# Designing a minibinder for a DUF1508 domain

The target is a DUF1508 domain-containing protein from Cytophagales.

Target sequence: MGKFKVFKSTVNQQYFFRFNASNGEQILSSEMYTTKQNCYNGIAAVKSRAPYDSAYLRIDNPLDYRFNMISTNYQVIARSSEGYTTKVNRENAIGVVKNEAPTAPIEDLS

Starting binder sequence: HNSSGSGGLSDEEAEALRARMKILLQILAYLYDKLYRSPMSPKERKRLQKLARETRKAAMKVAAALQ

In silico complex, binder last:
């Protein structure tokens, strides 16, 4: 089962989340949030946007295929944690987010 | 063929706005990726953040015009 994880940075005391696929791969990373509530709002935004292909902005470079997730007002809400060596692997990762993120539980490790 | 004089968008105007939206979203994707991944001076970071805000505003304006 895919999972969101919430962390608090010991460097700046801000909150961030990651999304891990059911196979343990870290697929999404968030920005830093000054409050935990805003971090949770970011997760809700990812969950609500995840089913829609329009939420994914793709960045194509040879051997480094990435994506961002955006809100309906075009703000970034998450990004791919790594670059993928092929477009197919990036699209598979997007497919996992589409399928698993909407119902993924949240583990608060902050 | 006979859509002139209406208050709505012509097919040609709508196609141009969709092409513009595609370009704006490509720019946003690039800017967001640079801001997250690339080390840069504080001055350059502020410049890219301003450009991303302006690009987002332009995308919202195009989206509103297409509605």
């Amino acid at each position: 089962m895919g999972k969101f994880k919430v962390f608090k940075s010991t460097v700046n005391q801000q909150y961030f989340f990651r999304f891990n696929a059911s196979n343990g791969e870290q697929i999404l990373s968030s920005e830093m949030y000054t409050t935990k509530q805003n971090c949770y709002n970011g997760i809700a935004a990812v969950k609500s946007r995840a089913p829609y292909d329009s939420a994914y902005l793709r960045i194509d470079n040879p051997l480094d295929y990435r994506f961002n997730m955006i809100s309906t007002n075009y703000q970034v809400i998450a990004r791919s944690s790594e670059g993928y060596t092929t477009k197919v692997n990036r699209e598979n990762a997007i497919g996992v987010v589409k399928n698993e993120a909407p119902t993924a539980p949240i583990e608060d490790l902050s | 063929h006979n859509s002139s004089g209406s208050g709505g968008l012509s097919d040609e105007e709508a196609e141009a706005l969709r092409a513009r939206m595609k370009i704006l979203l490509q720019i946003l994707a690039y800017l967001y990726d640079k801001l997250y991944r690339s080390p840069m001076s504080p001055k350059e970071r502020k410049r890219l953040q301003k450009l991303a805000r302006e690009t987002r505003k332009a995308a919202m304006k195009v989206a509103a015009a297409l509605q």

All structures and binding effects described here are computed, and none has been measured.

## Round 1: Ala29 to Asp, Arg37 to Lys, Ala59 to Leu

With these three replacements, the variant is predicted to bind worse than its parent, the starting design. In the parent, binder Ala29 rests against target Leu57, Arg37 forms a salt bridge with target Asp64, and Ala59 touches target Tyr74. The variant cannot be placed reliably on the target. A carboxylate beside a leucine could be costly, but this round cannot separate the replacements.

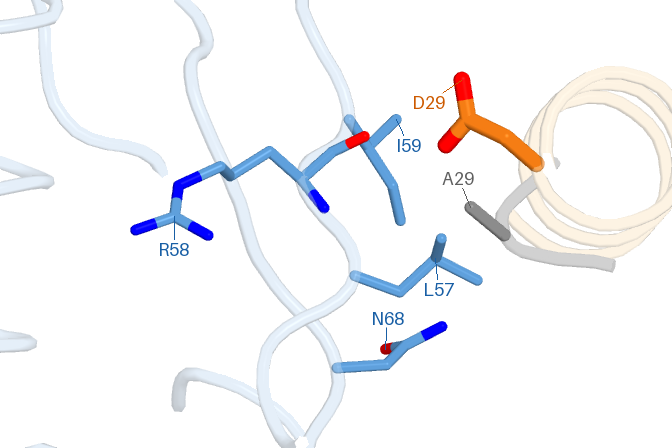
Ala29 to Asp near target Leu57, Ile59 and Asn68, with the old side chain gray, the new one orange and target residues blue. These views use one predicted model apiece and draw its polar contacts as dashes; only those that persist from model to model count as bonds in the text.

## Round 2: Leu25 to Gln

Against the parent, Leu25 to Gln gives far weaker predicted binding. Leu25, on the binder's first helix, lies against target Leu57 and Tyr74. The variant's position is uncertain, but a polar amide is probably a poor substitute for leucine between these largely nonpolar side chains.

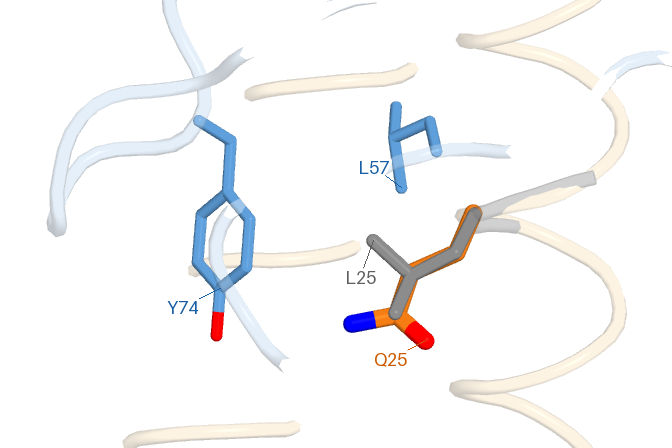
Leu25 to Gln, superimposed on the parent's pose, with target Leu57 and Tyr74.

## Round 3: Leu28 to Gln

The takeaway for Leu28 to Gln is that modelled binding deteriorates sharply. Binder Leu28, one helical turn along, also leans on target Leu57. No dependable binding arrangement emerges with glutamine, which suggests that this strand residue favors hydrocarbon neighbors.

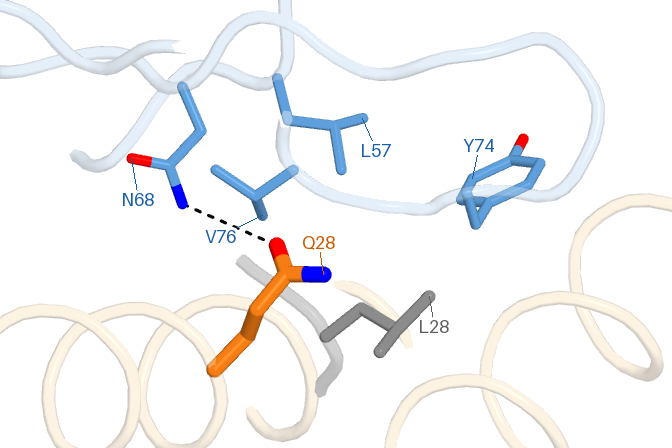
Leu28 to Gln with target Leu57, Asn68, Tyr74 and Val76.

## Round 4: Tyr32 to Ser

The Tyr32 to Ser variant is predicted to be a worse binder than the parent. Binder Tyr32 lies against Val76 in a target loop and hydrogen-bonds to the backbone of target Tyr74. Serine keeps a hydroxyl but lacks the ring and its reach, so it probably does neither job, although its placement is unresolved.

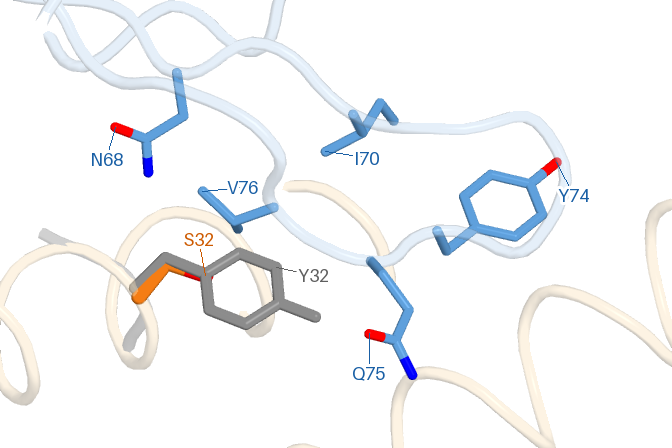
Tyr32 to Ser with target Ile70, Tyr74, Gln75 and Val76.

## Round 5: Arg56 to Asn

Arg56 to Asn comes out weaker than the parent in the prediction. From the binder's second helix, Arg56 stretches along target Asn73, Tyr74 and Gln75 and hydrogen-bonds to the Asn73 backbone. The model does not settle on a complex for the variant. Asparagine may be too short to cover this loop.

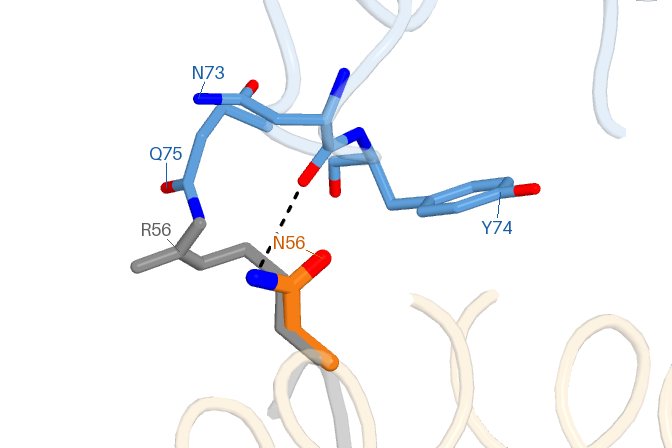
Arg56 to Asn with target Asn73, Tyr74 and Gln75.

## Round 6: Leu25 to Phe

For Leu25 to Phe, predicted binding declines. Phenylalanine preserves the nonpolar character of binder Leu25, yet the variant has no reliable fit. Taken with the glutamine result, this suggests that the space by target Leu57 and Tyr74 selects for shape as well as hydrophobicity.

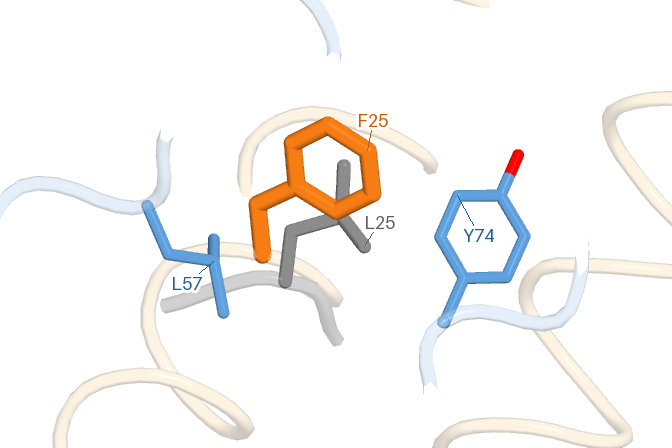
Leu25 to Phe with target Leu57 and Tyr74.

## Round 7: Arg56 to Glu

The Arg56 to Glu variant is expected to bind far worse than the parent, and its position on the target is unclear. Glutamate shortens the side chain, reverses its charge and cannot donate a hydrogen bond to the target's Asn73 backbone. Both it and asparagine lack arginine's length and positive charge, and either property may matter.

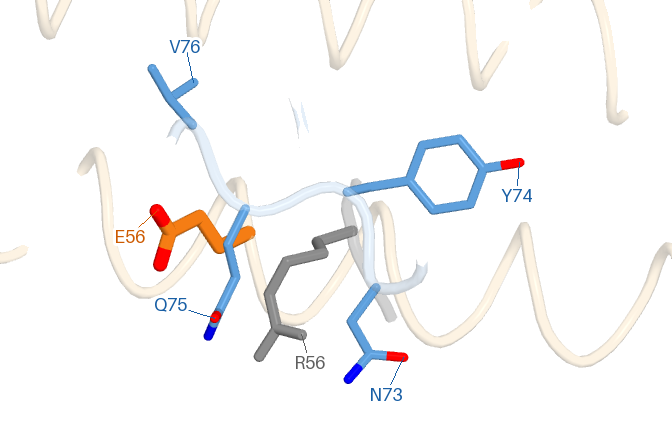
Arg56 to Glu with target Asn73, Tyr74, Gln75 and Val76.

## Round 8: Ala59 to Leu

Compared with the parent, Ala59 to Leu alone gives far stronger predicted binding, and this variant becomes the parent. Binder position 59, on the second helix, touches target Tyr74 before and after. Leucine probably covers more of the aromatic ring than alanine's methyl group can. The loss in round 1 therefore seems to involve the other replacements.

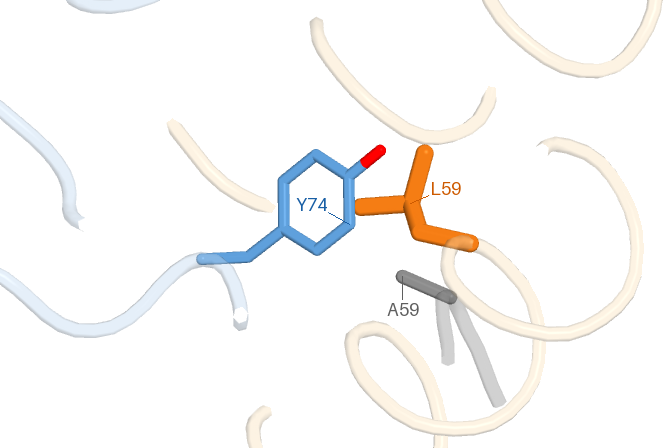
Ala59 to Leu with target Tyr74.

## Round 9: Ala29 to Gly, Arg37 to Lys, Arg56 to Lys

When these replacements are combined, modelled binding deteriorates greatly. Binder Gly29 only grazes target Leu57 and Ile59, whereas alanine sat firmly against Leu57. Lys37 keeps the salt bridge to target Asp64 and, like arginine, lies against the positively charged target Arg66. In this parent Arg56 contacts target Tyr74 and Gln75, but Lys56 retains only Tyr74. Thinner packing or glycine's low helix propensity could contribute, though no cause is isolated.

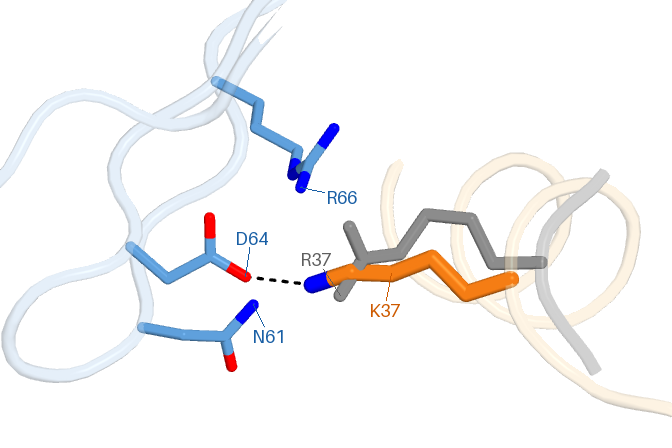
Arg37 to Lys with target Asn61, Asp64 and Arg66.

## Round 10: Tyr36 to Ala

The Tyr36 to Ala variant is a far worse binder than the parent in the calculation. Binder Tyr36 lies against Arg79 on a target strand, and aromatic rings generally pair well with arginine's flat, charged end. Alanine removes that surface, which may explain why no convincing complex is found.

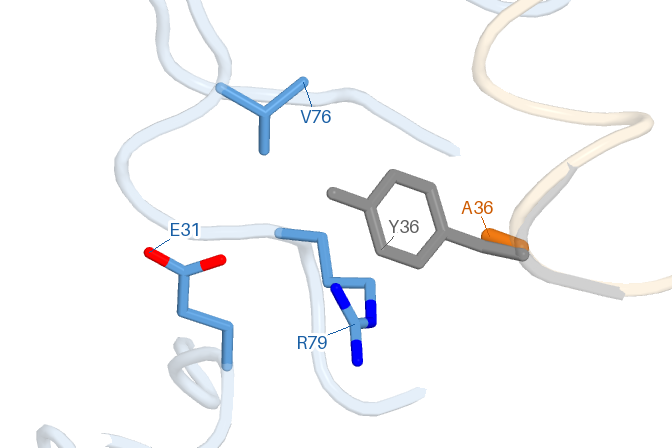
Tyr36 to Ala, superimposed on the parent's pose, with target Glu31, Val76 and Arg79.

## Round 11: Glu44 to Arg

Set against the parent, Glu44 to Arg is predicted to bind far more weakly, with no dependable placement. Glu44, on the binder's second helix, has no lasting contact with the target, so the contacts do not explain the loss. Reversing its charge might disturb the binder itself.

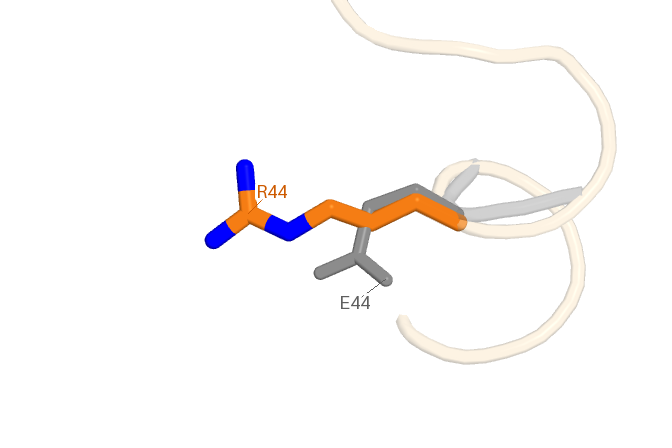
Glu44 to Arg, superimposed on the parent's pose, with no target residue close enough to draw.

## Round 12: Ala16 to Arg, Gln26 to Arg, Lys46 to Arg

The takeaway for this set is that predicted binding improves, and all three arginines pass into the new parent. None of these binder positions engages the target consistently, before or after. The contacts offer no explanation, and no single replacement can take the credit.

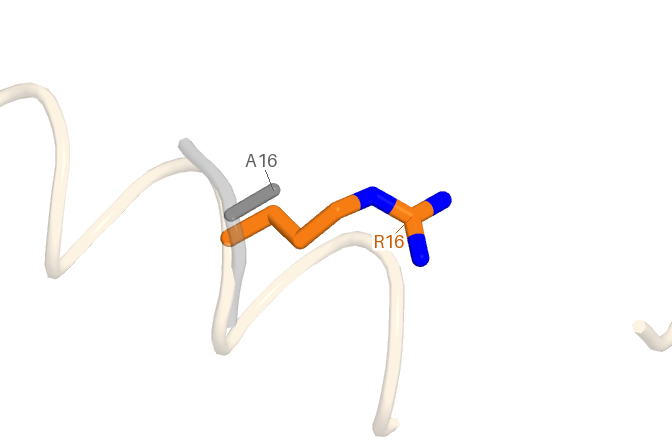
Ala16 to Arg, with no target residue close enough to draw.

## Round 13: Leu59 to Phe

The Leu59 to Phe variant is expected to bind far worse than the parent. Binder Leu59 sits against target Tyr74, and although two aromatic rings can stack, this variant finds no reliable fit. The site appears to have a size optimum, with alanine too small and phenylalanine too bulky or rigid.

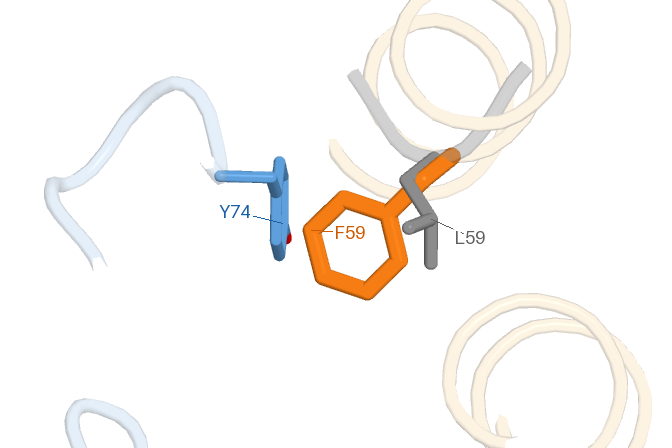
Leu59 to Phe, superimposed on the parent's pose, with target Tyr74.

## Round 14: Met21 to His

Relative to the parent, Met21 to His gives stronger computed binding and is carried forward. Met21, on the binder's first helix, only brushes target Tyr74, whereas His21 forms a hydrogen bond with it. Histidine can donate or accept such bonds, and gaining a directed polar contact in place of a marginal one plausibly explains the improvement.

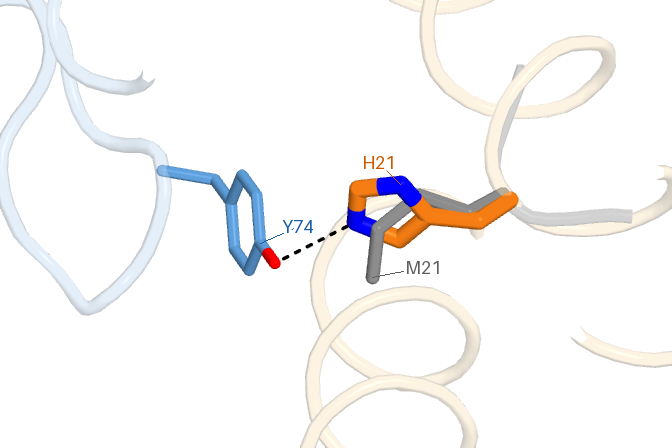
Met21 to His with target Tyr74.

## Round 15: Leu28 to Tyr

With Leu28 to Tyr, predicted binding falls steeply. Binder Tyr28 keeps the contact with target Leu57, reaches target Tyr74 and hydrogen-bonds to its backbone. Binder Arg56 also gains a bond to the target's Asn73 backbone, and binder Ala63 meets Tyr74. However, binder Tyr32 loses its own bond to the Tyr74 backbone, along with the contact it makes with Leu57 in this parent. The new ring seems to displace Tyr32, a reminder that added contacts can cost better ones.

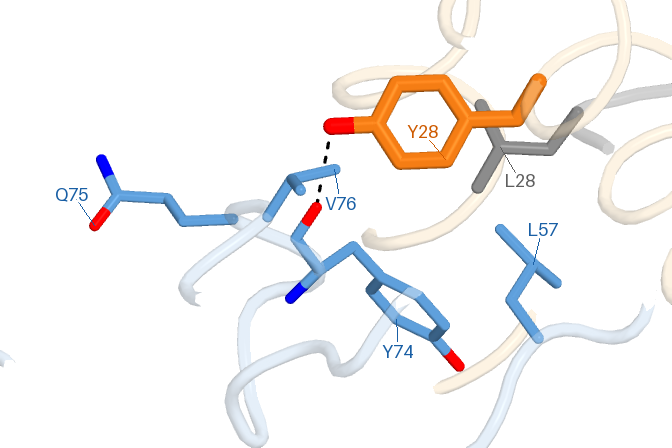
Leu28 to Tyr with target Leu57, Tyr74, Gln75 and Val76.

## Round 16: Leu28 to Tyr, Arg56 to Leu, Met60 to Phe

This combination is predicted to be a far worse binder than the parent, and its placement is uncertain. Tyr28 is already unfavorable alone. The other replacements remove binder Arg56 from beside target Tyr74 and Gln75, and put a rigid ring where the flexible binder Met60 meets target Asn73 and Tyr74. Their separate effects remain unknown.

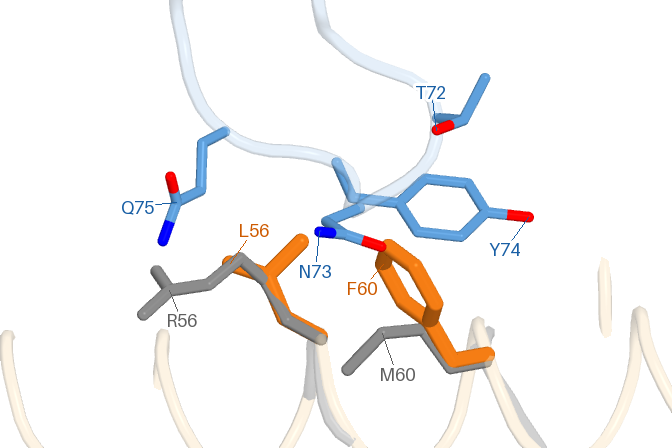
Arg56 to Leu and Met60 to Phe, superimposed on the parent's pose, with target Asn73, Tyr74 and Gln75.

## Round 17: Arg37 to Lys

Arg37 to Lys alone is roughly equivalent to the parent in predicted binding, and the parent is kept. Binder Lys37 here only skims target Asn61 and Asp64, giving up both the salt bridge and the contact with target Arg66. Relief of repulsion from Arg66 may offset the lost attraction. This tolerance points to Asp29 as the likely problem in round 1, and to Gly29 or Lys56 in round 9.

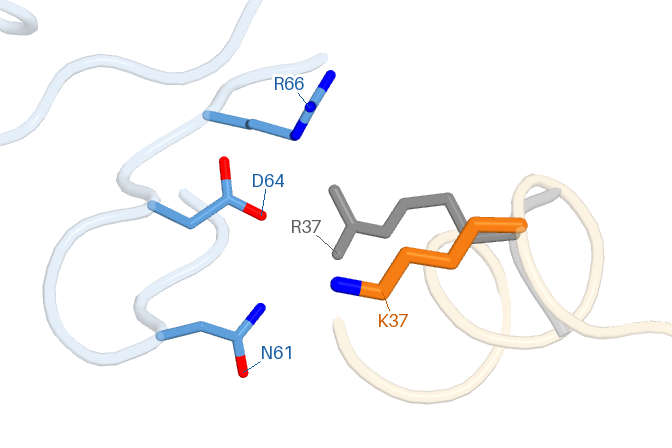
Arg37 to Lys with target Asn61, Asp64 and Arg66.

## Round 18: Tyr32 to Trp, Arg56 to Lys, Met60 to Val

Under these replacements, modelled binding deteriorates sharply and no trustworthy complex emerges. Tryptophan lacks the hydroxyl of binder Tyr32 and needs more room by target Leu57 and Val76. Lys56 and Val60 both offer shorter side chains to the target loop around Tyr74. Any of these could contribute.

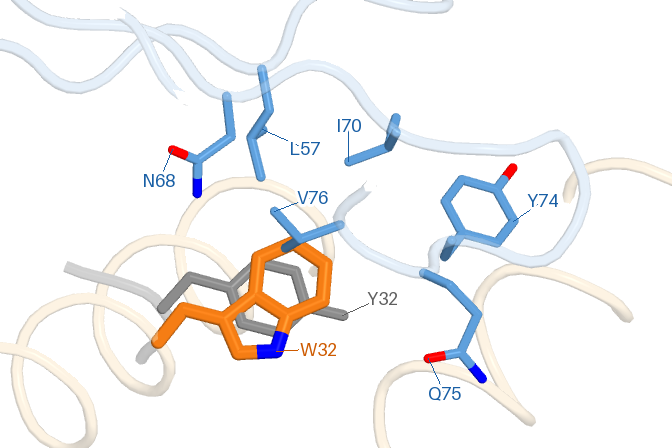
Tyr32 to Trp with target Leu57, Ile70, Tyr74 and Val76.

## Round 19: Leu28 to Gly, Ala29 to Pro, Arg56 to Asp

This variant is predicted to bind far worse than the parent and cannot be positioned reliably. Glycine and proline both tend to disrupt helices, and here they replace binder residues that meet target Leu57. Asp56 puts a short, acidic side chain beside target Tyr74 and Gln75, recalling the unfavorable glutamate. The blame cannot be apportioned.

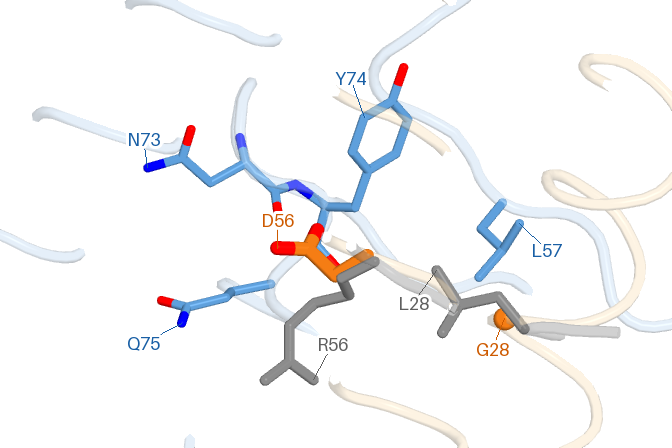
Arg56 to Asp and Leu28 to Gly, superimposed on the parent's pose, with target Leu57, Asn73, Tyr74 and Gln75.

## What the predictions favor

The best design overall comes from round 14 and carries Arg16, His21, Arg26, Arg46 and Leu59. It is predicted to bind far better than the starting design, with a confidently modelled interface.

Final binder sequence: HNSSGSGGLSDEEAERLRARHKILLRILAYLYDKLYRSPMSPKERRRLQKLARETRKALMKVAAALQ

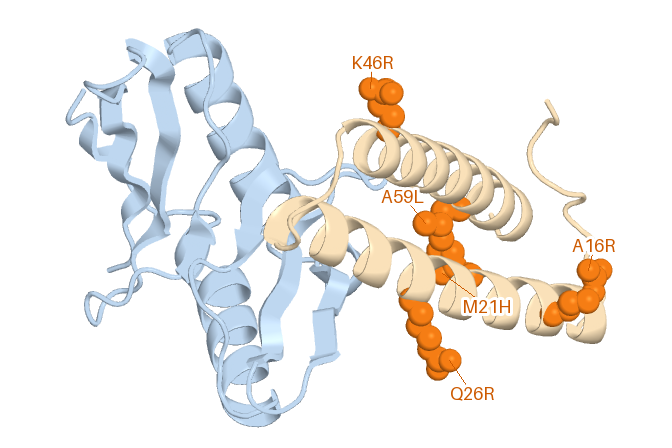
The final complex, with the target pale blue, the binder pale orange and side chains that differ from the start as orange spheres.

The predictions favor a closely fitted nonpolar surface around target Leu57 and Tyr74, built from leucines at binder positions 25, 28 and 59, with Ala29 and Met60 alongside. Around this core, they favor histidine at binder position 21 to hydrogen-bond with target Tyr74, and tyrosine at 32 to reach the Tyr74 backbone while covering target Leu57 and Val76. Binder Tyr36 suits target Arg79, and a long, positive arginine at 56 suits the loop at target Tyr74 and Gln75. Binder position 37 accepts arginine or lysine, and its salt bridge to target Asp64 appears dispensable.

The predictions argue against glutamine at binder positions 25 and 28, aromatic rings in place of any of the three leucines, small residues at 32 or 36, and shorter polar or acidic residues at 56. Aspartate, glycine and proline at 29 are suspect, though they appear only in combinations. Away from the interface, the predictions favor keeping Glu44 and the arginines at 16, 26 and 46 as a set, for reasons the contacts do not reveal.